A glutamate on a helix, its negative charge set among leucines, an isoleucine and a proline, was the most distinctive residue of our site. The target was an Rha family transcriptional regulator from Comamonadaceae, and the binder was a nanobody. Every structure and outcome here was computed rather than measured.

Here is the target sequence: MNAQATQIIRALGGSSAAARLFGIAVPSVTKWKKSGIPRPRMMFLELARPDLLVDIDINAATSKAEAPAVQDVAHA

And here is the starting nanobody: QVKLQESGGGLVQPGESLTLSCAVSVRLDSNFIAGWYRQAPGKQREMVASINSAGGAVYLDSVKGRFTVSRDNTKNTVKLQMNSLKPEDTAIYYCNALRRLRRGYELYWGQGTQVTVSS

Computed backbone of the complex, before any changes:
Amino acid sequence: MNAQATQIIRALGGSSAAARLFGIAVPSVTKWKKSGIPRPRMMFLELARPDLLVDIDINAATSKAEAPAVQDVAHA
Amino acid sequence: QVKLQESGGGLVQPGESLTLSCAVSVRLDSNFIAGWYRQAPGKQREMVASINSAGGAVYLDSVKGRFTVSRDNTKNTVKLQMNSLKPEDTAIYYCNALRRLRRGYELYWGQGTQVTVSS
Repeated sequence: MNAQATQIIRALGGSSAAARLFGIAVPSVTKWKKSGIPRPRMMFLELARPDLLVDIDINAATSKAEAPAVQDVAHA
Repeated sequence: QVKLQESGGGLVQPGESLTLSCAVSVRLDSNFIAGWYRQAPGKQREMVASINSAGGAVYLDSVKGRFTVSRDNTKNTVKLQMNSLKPEDTAIYYCNALRRLRRGYELYWGQGTQVTVSS
């Protein structure tokens, strides 16, 4: 469970609303409640919804595979 | 702390252009994401444009192609070029900045500058 990622997804209006915002499948967003939000998605939120990131620990909210995340995305 | 001061607002006619400027009291390094929001009377504040240190930008759909956000890190300024202005662009425009810190983010707002496009 990733409490910070879950808080962000809730503030976006839930998994379905977040999935529409990012143009992706709902199960992908639901997985982020456990694994954290991928770095590129966090960077988009920094641009589009900085209001939601106040009081968020960026490292805790972001998936921990930041350095290998580019490589790990190829395995899903 | 971090202070933001907008300038460049005013009264213009439809089709005219304005450039808003935002002076930032600290160095705009790679930890800042800067942008512009607006609020018209009776409406919620909405994001207009935002830009990161790599030049990545997002825009409100209704302003794409007309507005351009930019930043000059040596002058510590963020600008919004507004072309082809319409009466519906009338609002108070706010500069903001999101700062990445070691443990989180801080978000700073300016006091706003009025833009009025006569109908």

Numbering runs sequentially along each chain, not by an antibody scheme. That glutamate was the target's Glu46, and the nanobody met it with CDR1 and CDR3, while CDR2 covered the neighbouring Leu47. Each mutant was made from the best design so far, which we'll call the working design.

## Mutant 1: I33R and Y105L

With I33R and Y105L, binding was expected to fall far below that of the start. Ile33 in CDR1 had rested against the target's Glu46 and Leu47. Tyr105 in CDR3 had hydrogen-bonded to Glu46 while lying against it and the target's Leu53 and Ile58. The mutant could not be placed reliably, and neither edit could be blamed alone.

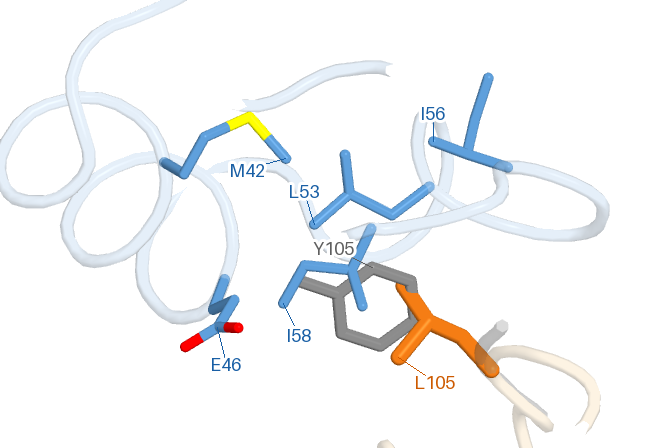
Y105L laid onto the earlier pose near the target's Glu46, Leu53 and Ile58, with the old side chain gray, the new one orange and target residues blue. Throughout, dashed lines are the polar contacts of just the one model drawn; only those that persist from model to model count as bonds in the text.

## Mutant 2: Y105F

When Y105F was introduced, the predicted complex was far weaker, with no dependable pose. Phenylalanine kept the ring and lacked only the hydroxyl, which suggests that the hydrogen bond to the target's Glu46 mattered greatly.

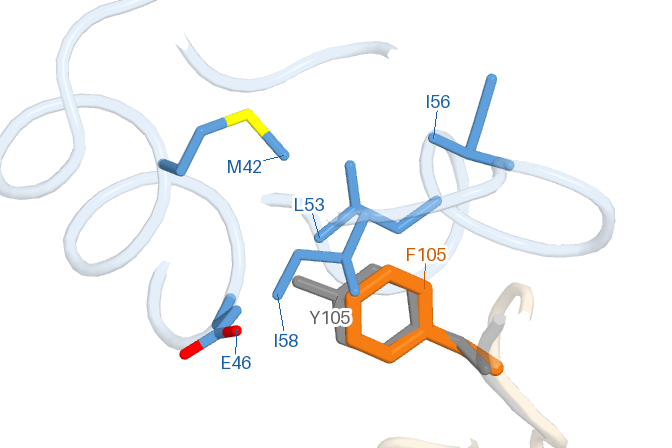
Y105F laid onto the earlier pose beside the target's Glu46, Leu53 and Ile58.

## Mutant 3: I33V and V58I

The predicted outcome of I33V with V58I was a gain in binding, and this became the working design. The smaller Val33 still touched the target's Glu46 and Leu47. In CDR2, the binder's new Ile58 kept the target's Leu47 and exchanged Phe44 for Ala48, while framework Tyr37 lost contact with the target's Pro50. Perhaps the pair fitted more snugly around Leu47, though we cannot divide the credit.

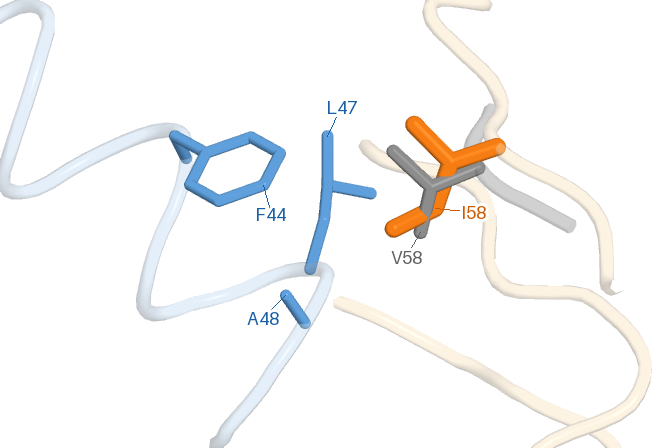
V58I with the target's Phe44, Leu47 and Ala48.

## Mutant 4: S50W and Y105L

On S50W with Y105L, modelled binding went down sharply, and no reliable pose emerged. Ser50 in CDR2 had sat against the target's Leu47, hydrogen-bonding to its backbone. Tryptophan may have been too bulky there, but losing Tyr105 could have been enough.

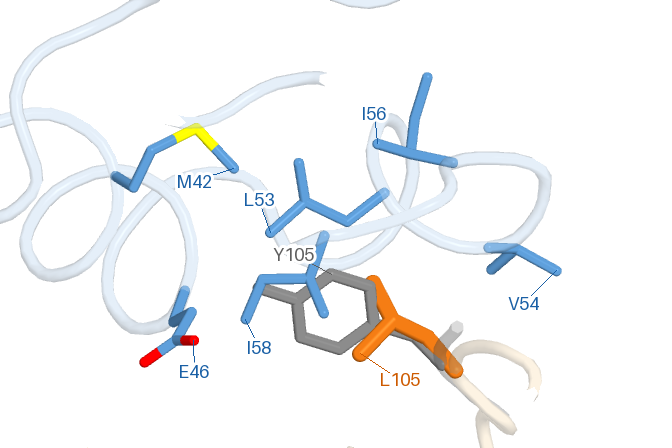
Y105L laid onto the earlier pose near the target's Glu46, Leu53 and Ile58.

## Mutant 5: V33I and Y105D

Once V33I and Y105D were made, binding was expected to decrease greatly relative to the working design, and the pose was uncertain. Ile33 had been tolerated at the start, so suspicion fell on Asp105, which would put a negative charge near the target's Glu46 and remove the ring from Leu53.

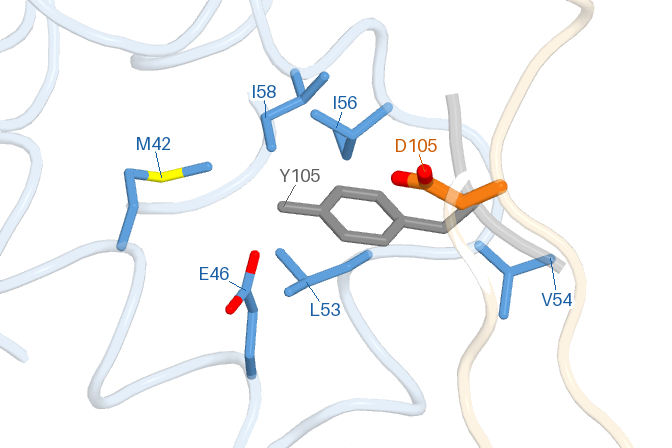
Y105D laid onto the earlier pose near the target's Glu46, Leu53 and Ile58.

## Mutant 6: N31D and I58V

When N31D and I58V were introduced, the modelled complex was weaker. Position 31 in CDR1 made no consistent contact in either form, while the binder's Val58 returned from the target's Ala48 to Phe44, keeping Leu47. That hinted at a preference for isoleucine, although the added negative charge may also have counted.

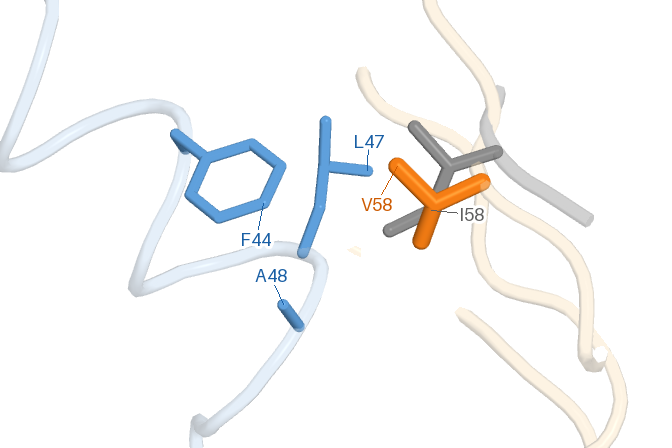
I58V with the target's Phe44, Leu47 and Ala48.

## Mutant 7: I58V and L98R

The outcome of I58V with L98R was a large predicted loss of binding, with no trustworthy pose. Leu98 in CDR3 had lain against the target's Glu46 and Pro50. Arginine might seem a natural partner for glutamate, but it was perhaps too long and polar for this spot. Shortening the binder's Ile58 may have contributed too.

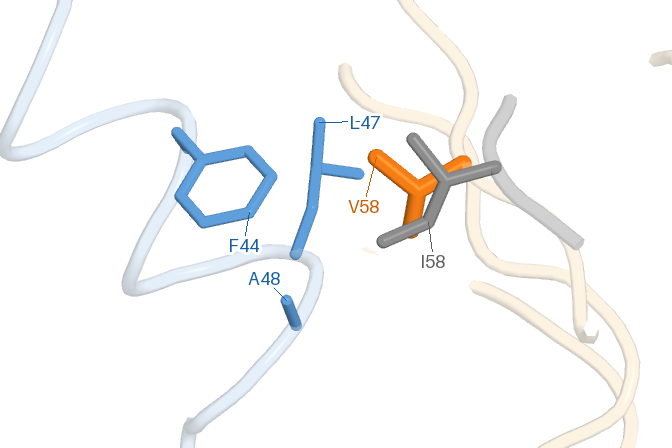
I58V beside the target's Phe44, Leu47 and Ala48.

## Mutant 8: F32Y

As for F32Y, computed binding stayed about level, and the edit was not kept. Neither ring at this CDR1 position made lasting contact with the target, so the added hydroxyl presumably had no partner there.

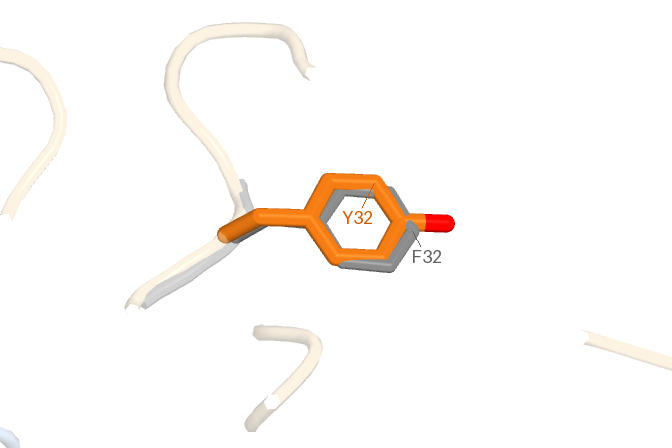
F32Y, with no target residue close enough to be drawn.

## Mutant 9: Y105R

With Y105R in place, binding was expected to drop far below that of the working design. Arginine formed a salt bridge with the target's Glu46 and still touched its Ile58, but no longer packed against Glu46 or Leu53. A backbone hydrogen bond between the binder's Arg103 and the target's Ile58 also disappeared. New contacts, from the binder's Ile58 to Phe44 and its Leu107 to Asp51, apparently could not compensate.

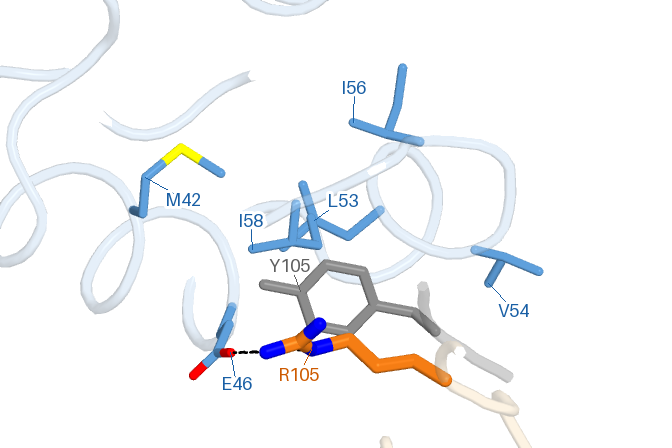
Y105R with the target's Glu46, Leu53 and Ile58.

## Mutant 10: R100H and Y105K

When R100H and Y105K went in, the predicted complex was much weaker and its arrangement unclear. Arg100 in CDR3 had formed a salt bridge with the target's Glu46 and leaned on its Ile58, despite the like charge of the target's Arg39 nearby. Two partners of Glu46 changed at once, so their effects could not be separated.

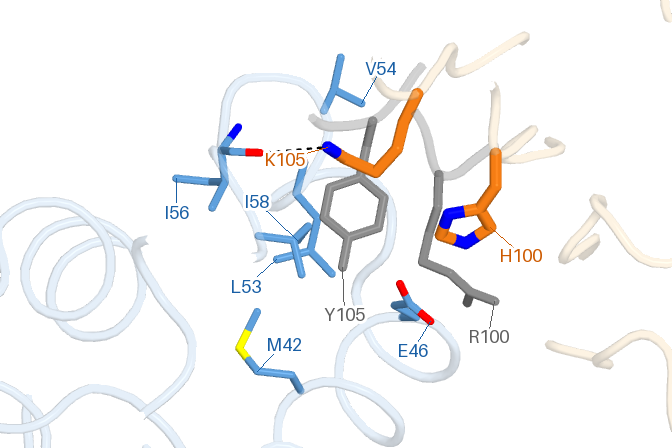
Y105K and R100H with the target's Glu46, Leu53 and Ile58.

## Mutant 11: S50V

The computed outcome of S50V was a large loss of binding, without a settled pose. Valine had no hydroxyl to offer the backbone of the target's Leu47, and its branch may have crowded that close approach.

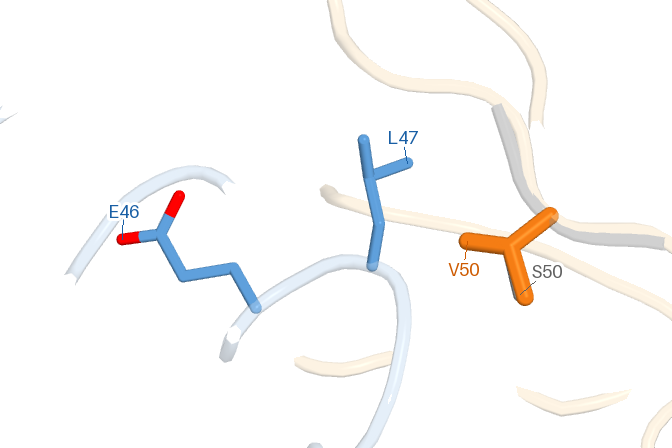
S50V laid onto the earlier pose beside the target's Glu46 and Leu47.

## Mutant 12: G104E

For G104E, predicted binding went down steeply, and the nanobody could not be placed with confidence. Gly104 in CDR3 had only brushed the target's Ile56, Asp57 and Ile58. A glutamate there may have been repelled by Asp57.

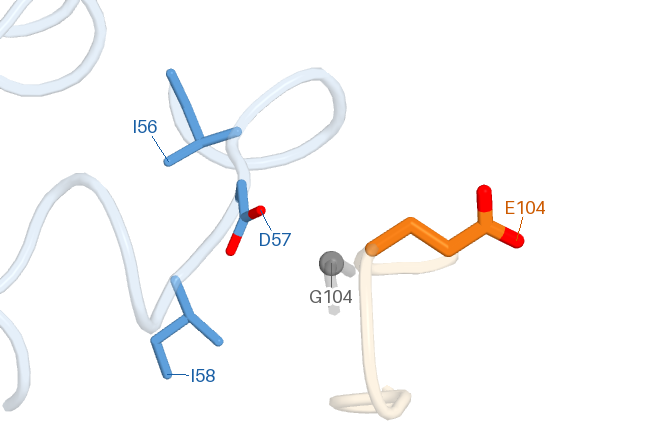
G104E laid onto the earlier pose near the target's Ile56, Asp57 and Ile58.

## Mutant 13: R100T

Once R100T was made, binding was expected to decrease greatly, and no convincing pose remained. Threonine removed the like charge near the target's Arg39, but was probably too short to replace arginine's contacts with the target's Glu46 and Ile58.

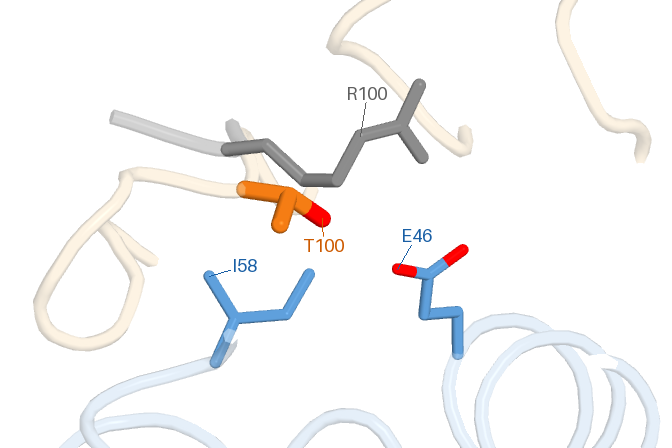
R100T laid onto the earlier pose with the target's Glu46 and Ile58.

## Mutant 14: L107I

When L107I was introduced, the modelled complex was far weaker. Both side chains at this CDR3 position touched the target's Pro50 and Val54, and the binder's Ile58 even gained contact with the target's Phe44. The contacts did not explain this loss.

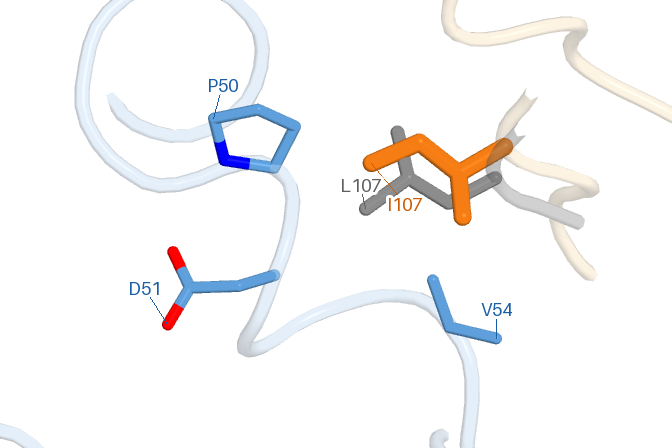
L107I with the target's Pro50, Asp51 and Val54.

## Mutant 15: G104R

The outcome of G104R was a predicted gain in binding, and it joined the working design. Arg104 only grazed the target's Ile56 and Ile58, while Asn52 in CDR2 gained contact with the target's Leu47. Since glutamate had fared so badly here, a positive charge may have suited the neighbourhood of the target's Asp57, although Arg104 made no direct contact with it.

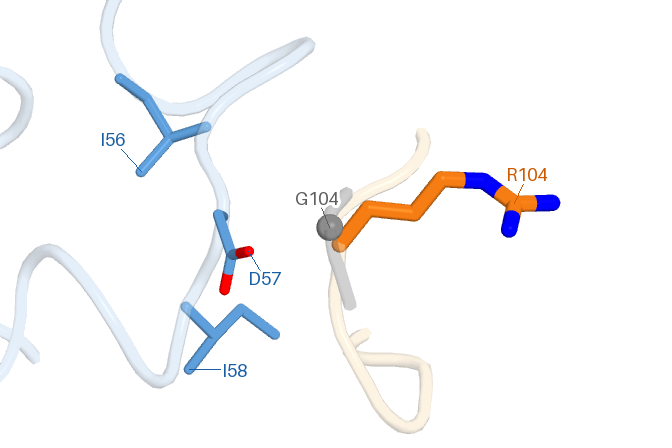
G104R with the target's Ile56, Asp57 and Ile58.

## Mutant 16: L98F

On L98F, computed binding went down sharply. Phenylalanine kept the target's Glu46 and Pro50 and also reached Leu53 and Val54. However, the binder's Tyr105 lost Leu53, and the target's Ile58 lost both its contact with Arg100 and its backbone bond to Arg103. The larger ring seems to have displaced its CDR3 neighbours.

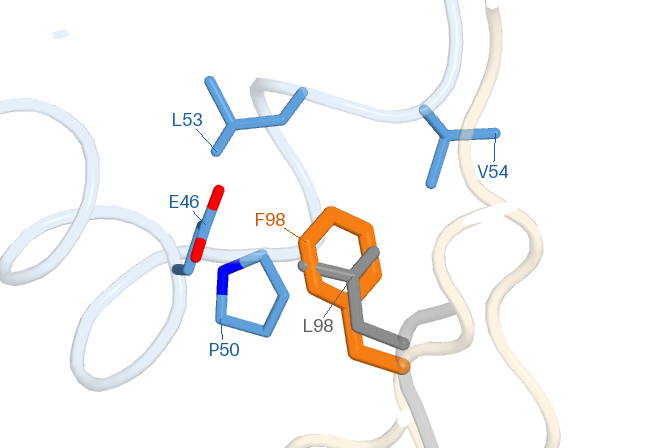
L98F with the target's Glu46, Pro50, Leu53 and Val54.

## What this target wanted

The best design carried I33V, V58I and G104R. It was predicted to bind far better than the start, with a confidently modelled interface.

Here is its sequence: QVKLQESGGGLVQPGESLTLSCAVSVRLDSNFVAGWYRQAPGKQREMVASINSAGGAIYLDSVKGRFTVSRDNTKNTVKLQMNSLKPEDTAIYYCNALRRLRRRYELYWGQGTQVTVSS

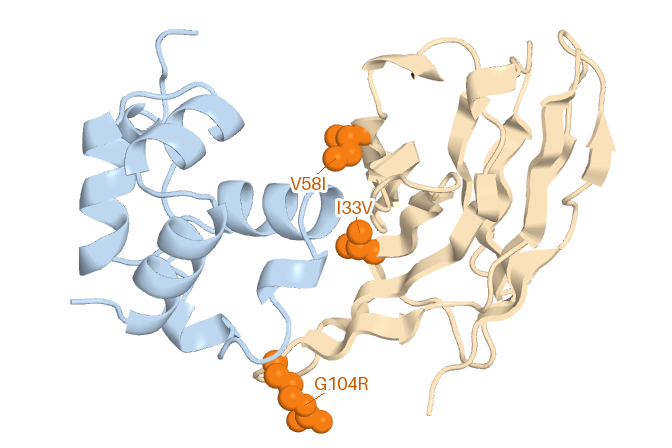
The whole final complex, with the target pale blue, the binder pale orange and side chains that differ from the start as orange spheres.

In CDR3, the predictions favored Tyr105, offering a hydroxyl to the target's Glu46 and a ring to its Leu53 and Ile58, with leucines at binder positions 98 and 107 against the target's Pro50. They also favored arginines at binder positions 100 and 104. In the final model, Arg100 lay against the target's Ile58, though its salt bridge to Glu46 was not evident. The binder's Arg103, never edited, paired with the target's Asp57 and bonded to the backbone of the adjacent Ile58.

Around the target's Leu47, the predictions favored a small hydrogen-bonding serine at binder position 50, flanked by the hydrophobic pair Val33 and Ile58, with Asn52 also in contact. They argued against replacing the binder's Tyr105 or Ser50, shortening Arg100, putting an acid at 104, enlarging Leu98 or moving the branch of Leu107, even where an edit offered a new salt bridge or extra contacts.